# Designing a nanobody against Fusobacterium TraD

The target is the conjugal transfer protein TraD from Fusobacterium.

Target sequence: MNFLTKKRTAHLIQKGALLEIAGIDNIDTEILLGYLLWFKDVPEEKLEKLKVRGREEFKRRNRNFIK

Starting nanobody, numbered sequentially: QVKLEESGGGLVQAGRSLRLSCAASEHTDGFAIMGWFRQAPGKERESVAVINVLSDIISYADSVKGRFTISRDNAKKTLYLQMNSLKPEDTAVYYCAAEPIYSPKVVSWGQGTQVTVSS

Modelled complex:
Amino acid sequence: MNFLTKKRTAHLIQKGALLEIAGIDNIDTEILLGYLLWFKDVPEEKLEKLKVRGREEFKRRNRNFIK
Amino acid sequence: QVKLEESGGGLVQAGRSLRLSCAASEHTDGFAIMGWFRQAPGKERESVAVINVLSDIISYADSVKGRFTISRDNAKKTLYLQMNSLKPEDTAVYYCAAEPIYSPKVVSWGQGTQVTVSS
Repeated sequence: MNFLTKKRTAHLIQKGALLEIAGIDNIDTEILLGYLLWFKDVPEEKLEKLKVRGREEFKRRNRNFIK
Repeated sequence: QVKLEESGGGLVQAGRSLRLSCAASEHTDGFAIMGWFRQAPGKERESVAVINVLSDIISYADSVKGRFTISRDNAKKTLYLQMNSLKPEDTAVYYCAAEPIYSPKVVSWGQGTQVTVSS
């Protein structure tokens, strides 16, 4: 297993890092999965608000890199 | 352990360009955040350009906006800084830094490359 497996692994690790950024990486696994499954119920009009919130946190982390 | 090595520095006249490279021991998708920093003699090290690898959001110091461009090539394990319209005040040692996804808050640094911009 090869380039495609490595790309999938990097992708999963990148998504997993978001749990640490959000401060929920240590919550109960069943609770986390249940929370993530609610994403199917998020109305499309709220997706832009989520994106804005995420972008602002990434900008904050850039500003604080090496502090 | 991640190793970073900068290259591409040198002596150039004001108004000219340089491209810095930072060779990493890991693919750039393996980092959460990467950046370029610089330190001029007698001054504190300052952030020049930072890229959040998770979202590709880029931040620049005000003094370099519009002149410098950060980019990365995952396959080549390389972070770049294209420096255009160089000024004497850009003279500094330039450092690459990166935080691996799997070792958060553990920042790796390169040894630096000197950029000297003459009038």

All structures and outcomes here are a model's predictions, with no binding measured.

## Trial 1: D29->G

Problem: What does D29->G do in the nanobody's CDR1?

Solution: It is predicted to be neutral, so the starting design remains the baseline. The backbone of D29 hydrogen-bonds to target Q14, whereas glycine only grazes target A10, I13 and Q14. That bond appears dispensable.

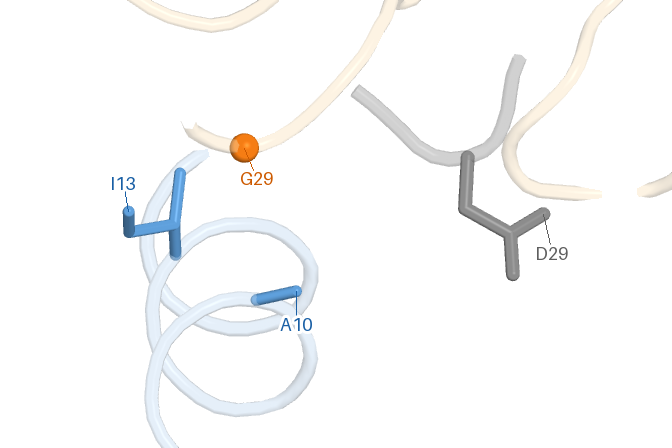
D29->G near target A10 and I13, with the old binder overlaid on the new pose: old side chain gray, new orange, target residues blue. Each close-up shows one of several predicted models, with close polar atoms joined by dashes; the text goes by what most predictions agree on, which may be fewer bonds.

## Trial 2: F31->H/V107->L

Problem: How does F31->H/V107->L fare across CDR1 and CDR3?

Solution: The pair is expected to reduce affinity and is dropped. Neither residue at binder position 31 makes lasting contact. V107 rests against target F65 and I66, while leucine keeps only F65. Losing that hydrophobic contact may matter, but neither mutation is tested alone.

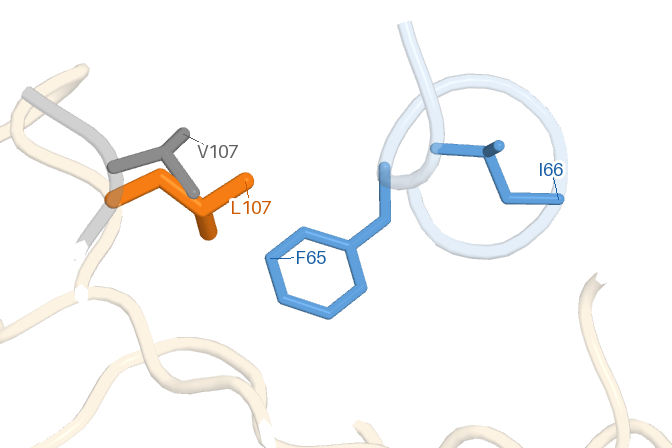
V107->L beside target F65 and I66.

## Trial 3: I33->M/S55->F

Problem: What follows from I33->M in CDR1 with S55->F in CDR2?

Solution: This variant is far less likely to bind, by the model, and is discarded. In the baseline, I33 meets target N62 and F65, and S55 meets target F58. The variant cannot be placed reliably, leaving its contacts unknown. A phenyl ring may crowd the serine's site, though methionine could also be responsible.

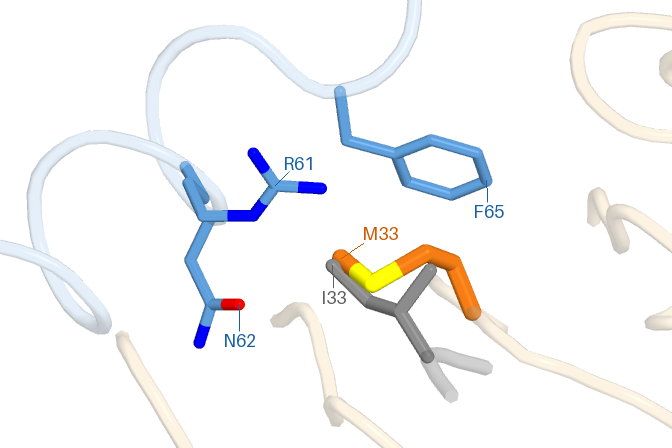
I33->M with target R61, N62 and F65.

## Trial 4: V50->A/A98->Q

Problem: What happens with V50->A in CDR2 and A98->Q in CDR3?

Solution: The calculation disfavors the pair, and the baseline stands. Binder V50 lies against target N62 and F65, while A98 just brushes F65. The variant's binding mode is uncertain, so lost packing at 50 and crowding at 98 are both only possibilities.

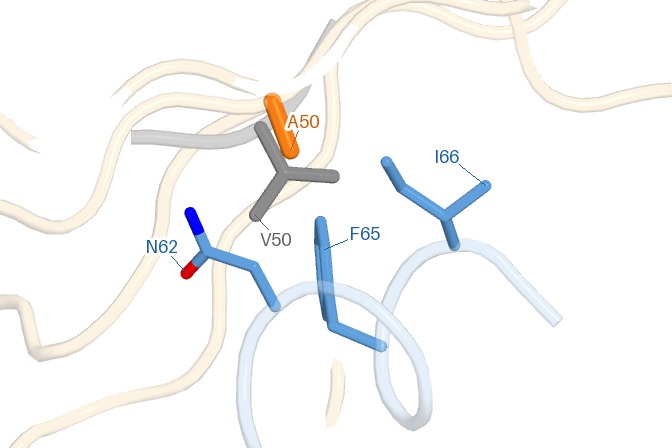
V50->A near target N62, F65 and I66.

## Trial 5: P104->L

Problem: What is the effect of P104->L in CDR3?

Solution: It is predicted to boost binding and becomes the baseline. Proline hardly reaches target E20, but leucine settles against both E20 and I21. Binder E99 also gains a salt bridge to target R61, and binder I101 gains contact with target A17. Leucine's longer hydrophobic side chain and freer backbone probably help the loop fit the target helix.

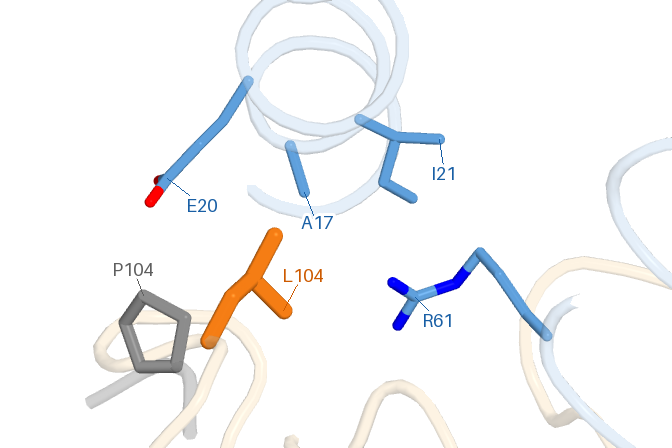
P104->L with target A17, E20, I21 and R61.

## Trial 6: I33->T

Problem: How does the smaller, polar side chain of I33->T fare in CDR1?

Solution: The model finds little difference, so isoleucine stays. In this baseline I33 touches target R61 and F65, and threonine retains only F65. The contact with the aromatic ring may be enough to compensate.

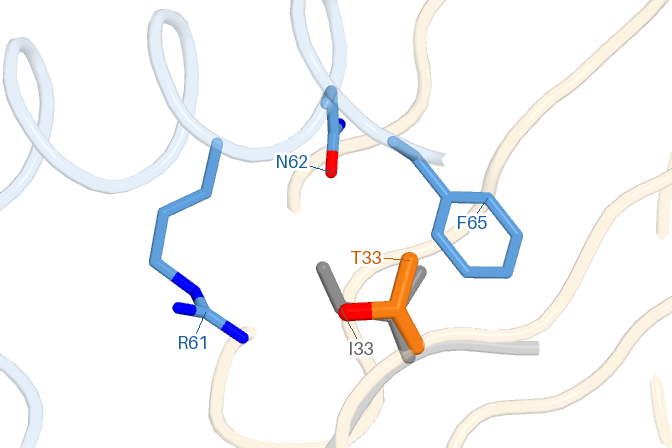
I33->T beside target R61, N62 and F65.

## Trial 7: V107->H

Problem: What does the ring introduced by V107->H do in CDR3?

Solution: Affinity is expected to stay about the same, and valine is retained. Histidine covers target F65 and I66 just as valine does. Since leucine lost I66 in trial 2, shape may count for more here than hydrophobicity alone.

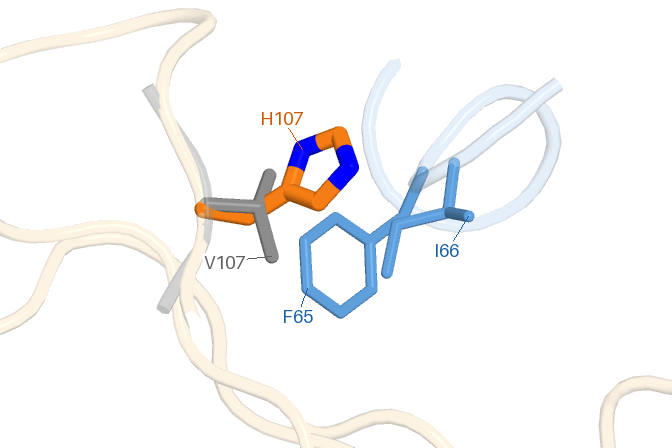
V107->H next to target F65 and I66.

## Trial 8: L54->I

Problem: Does moving a side-chain branch with L54->I matter in CDR2?

Solution: The mutation is predicted to be neutral and is not adopted. Leucine spans target Q14 and F58, while isoleucine holds only F58. This suggests that the Q14 contact contributes little.

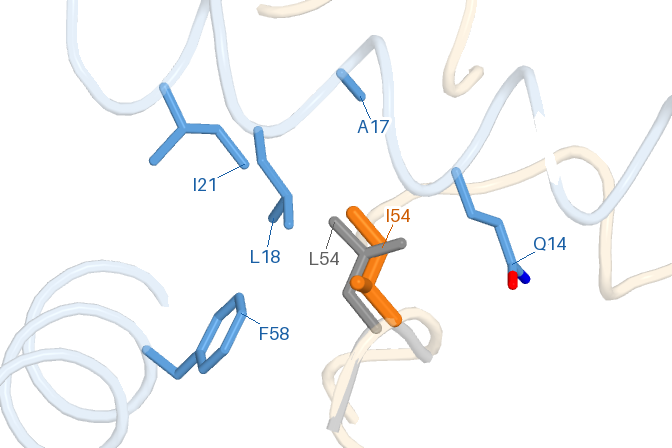
L54->I among target Q14, A17, L18, I21 and F58.

## Trial 9: N52->M/I57->W

Problem: How does CDR2 respond to N52->M/I57->W?

Solution: The pair is predicted to diminish binding sharply and is dropped. Binder N52 touches target F58 and hydrogen-bonds to target N62. Binder I57 lies along target R55, F58 and K59, with a backbone hydrogen bond to N62. No dependable complex emerges for the variant. Methionine lacks asparagine's amide and tryptophan adds considerable bulk, so either could disturb this patch.

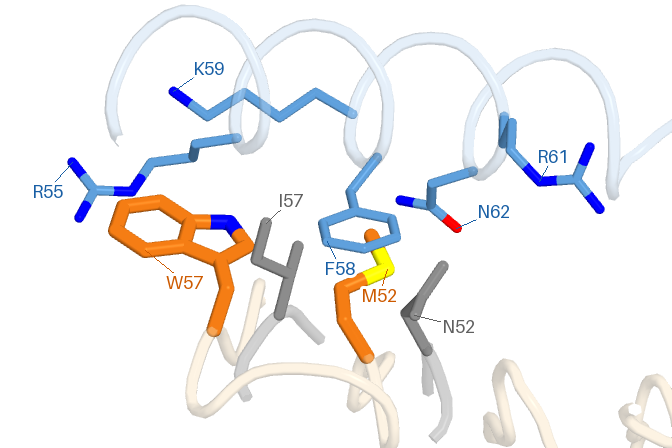
N52->M/I57->W with target R55, F58, K59, R61 and N62.

## Trial 10: I57->V

Problem: What does trimming a carbon with I57->V do in CDR2?

Solution: Predicted binding is essentially unchanged, and the baseline holds. Valine preserves the contacts with target R55, F58 and K59, along with the backbone bond to N62. Either branched hydrophobic residue seems to suffice.

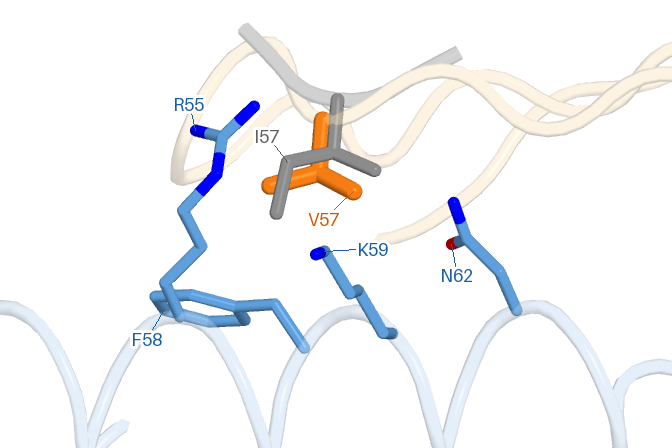
I57->V alongside target R55, F58, K59 and N62.

## Trial 11: S103->R/K105->G

Problem: What comes of relocating a positive charge in CDR3 with S103->R/K105->G?

Solution: The calculation neither favors nor disfavors it, so it is set aside. Neither binder position engages the target consistently before or after, which probably explains the tolerance.

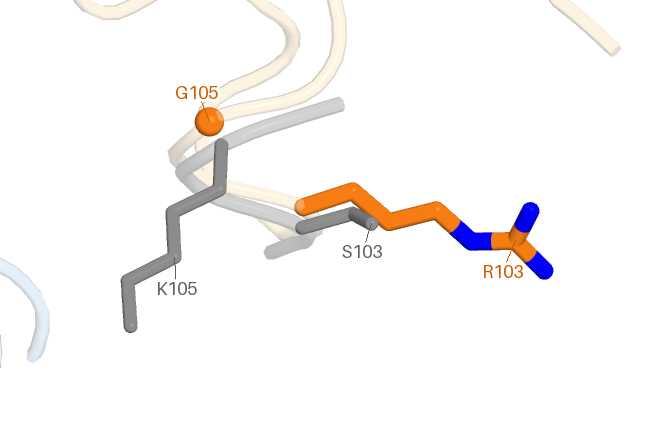
S103->R/K105->G, with no target residue close enough to draw.

## Trial 12: I58->V

Problem: Does I58->V change anything in CDR2?

Solution: It is predicted to be neutral, leaving the baseline in place. Both isoleucine and valine only skim target N62, so shortening this binder side chain removes little from the interface.

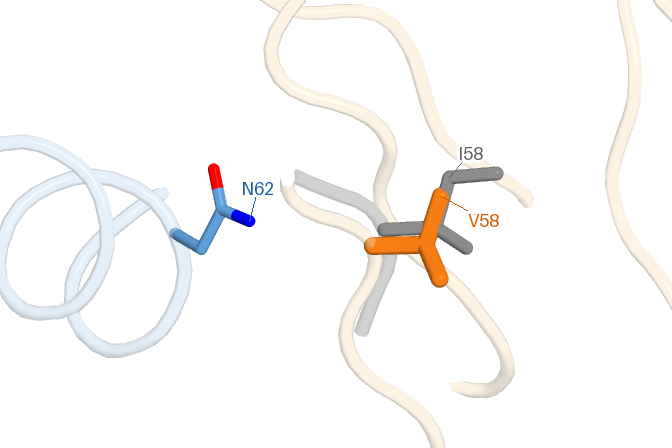
I58->V near target N62.

## Trial 13: I101->G/L104->P

Problem: How does I101->G/L104->P play out in CDR3?

Solution: The pair is predicted to be deleterious and is rejected. Binder I101 covers target I13, Q14 and A17, whereas glycine scarcely reaches I13. Proline gives up leucine's hold on target E20 and I21, keeping a faint touch on E20. Undoing trial 5 probably explains at least part of the loss, while glycine's share is unknown.

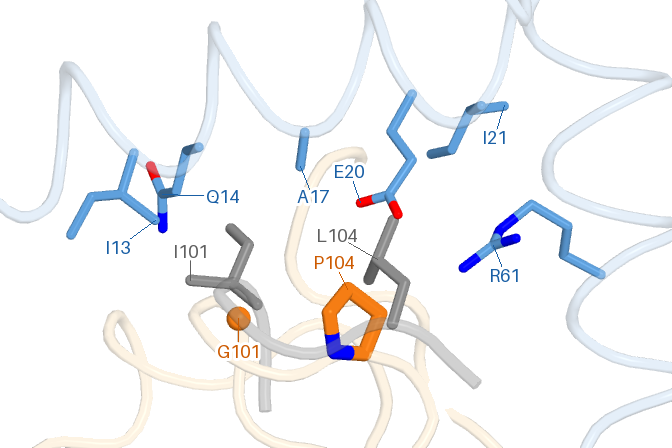
I101->G/L104->P with target I13, Q14, A17, E20, I21 and R61.

## Trial 14: I33->L/I101->V

Problem: What do the conservative swaps I33->L/I101->V do in CDR1 and CDR3?

Solution: Together they are expected to enhance affinity, and both enter the baseline. Leucine keeps target R61 and F65 and adds N62. Valine retains target I13 but loses Q14 and A17, and binder A97 loses target F65. These mixed changes do not clearly explain the gain, and neither mutation can be credited alone.

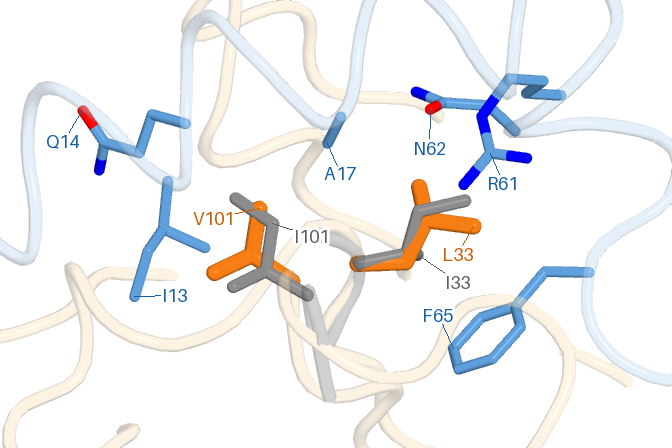
I33->L/I101->V with target I13, Q14, A17, R61, N62 and F65.

## Trial 15: S103->R

Problem: What does S103->R do by itself in CDR3?

Solution: The variant is about as likely to bind, by the model, so serine stays. As in trial 11, neither side chain makes persistent contact, and the added charge apparently finds no partner on the target.

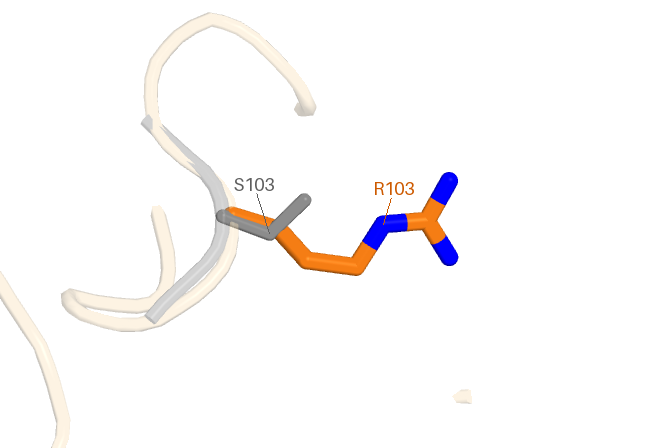
S103->R, with no target residue near enough to show.

## Trial 16: N52->W

Problem: How does N52->W fare in CDR2?

Solution: It is strongly disfavored by the calculation and is discarded. Asparagine touches target F58 and hydrogen-bonds to N62, while the tryptophan variant has no trustworthy placement. This time the loss traces to binder position 52 alone. Together with trial 9, it suggests that the site needs a compact polar side chain.

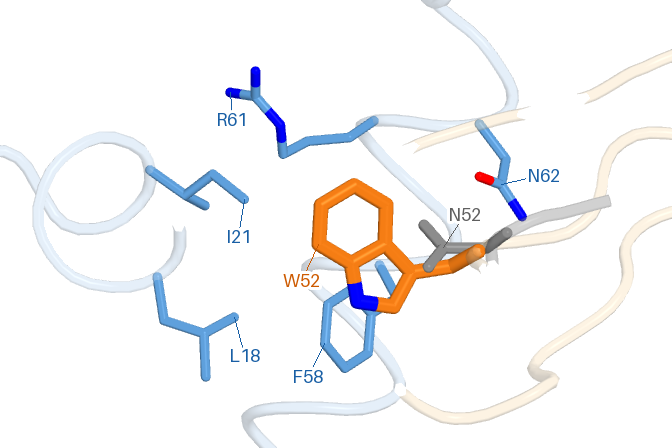
N52->W among target L18, I21, F58, R61 and N62.

## Trial 17: G30->F

Problem: What does adding an aromatic side chain with G30->F do in CDR1?

Solution: It is predicted to be beneficial and joins the baseline. Glycine makes no stable contact, but phenylalanine lies across target K6, T9, A10 and I13. Binder E26 also gains a salt bridge to target K6, and binder H27 now meets target F3. The ring probably covers exposed helix surface and anchors the surrounding loop.

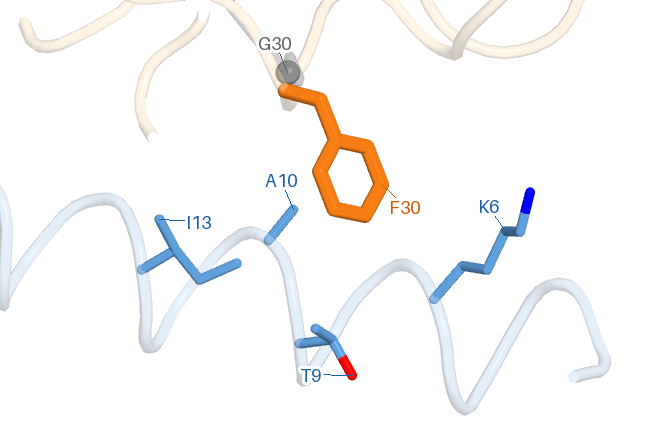
G30->F against target K6, T9, A10 and I13.

## The final design

The best design carries G30->F/I33->L/I101->V/P104->L. By the model, it is far more likely to bind than the starting nanobody, and its interface is predicted with confidence.

Final sequence: QVKLEESGGGLVQAGRSLRLSCAASEHTDFFALMGWFRQAPGKERESVAVINVLSDIISYADSVKGRFTISRDNAKKTLYLQMNSLKPEDTAVYYCAAEPVYSLKVVSWGQGTQVTVSS

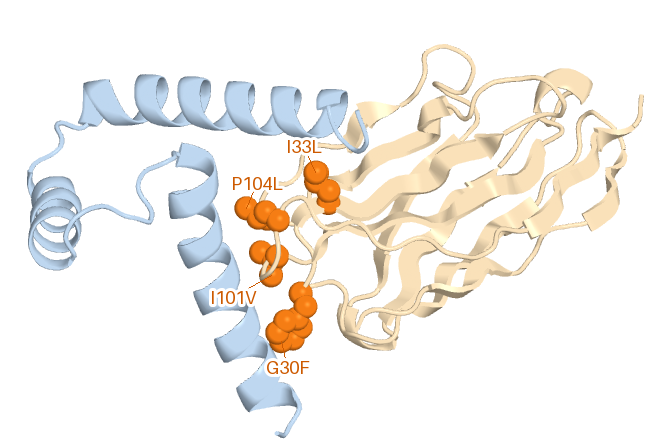
The final complex, with the target pale blue, the binder pale orange and the side chains that differ from the start as orange spheres.

## What this target wants from a binder

The predictions favor hydrophobic coverage along the target's N-terminal helical stretch. An aromatic residue at binder position 30 covers target K6 through I13, V101 meets target I13 and Q14 in the final model, and leucine at 104 reaches target E20 and I21.

Near the other end, target F65 and I66 form a hydrophobic patch covered collectively by binder L33, V50 and V107 and the framework residues F37 and W109. Threonine at binder position 33 and histidine at 107 are tolerated.

Around target F58 and N62, the model favors keeping binder N52, with branched hydrophobic residues at 54 and 57. Binder N52, S59 and the backbone of I57 hydrogen-bond to target N62. Salt bridges join binder E26 to target K6 and binder E99 to target R61.

The calculations argue against tryptophan at binder position 52 and proline at 104. Bulky residues at 55 or 57 and alanine at 50 also warrant caution, although they appear only in paired mutations. The substitutions tried at 29, 58, 103 and 105 make little predicted difference.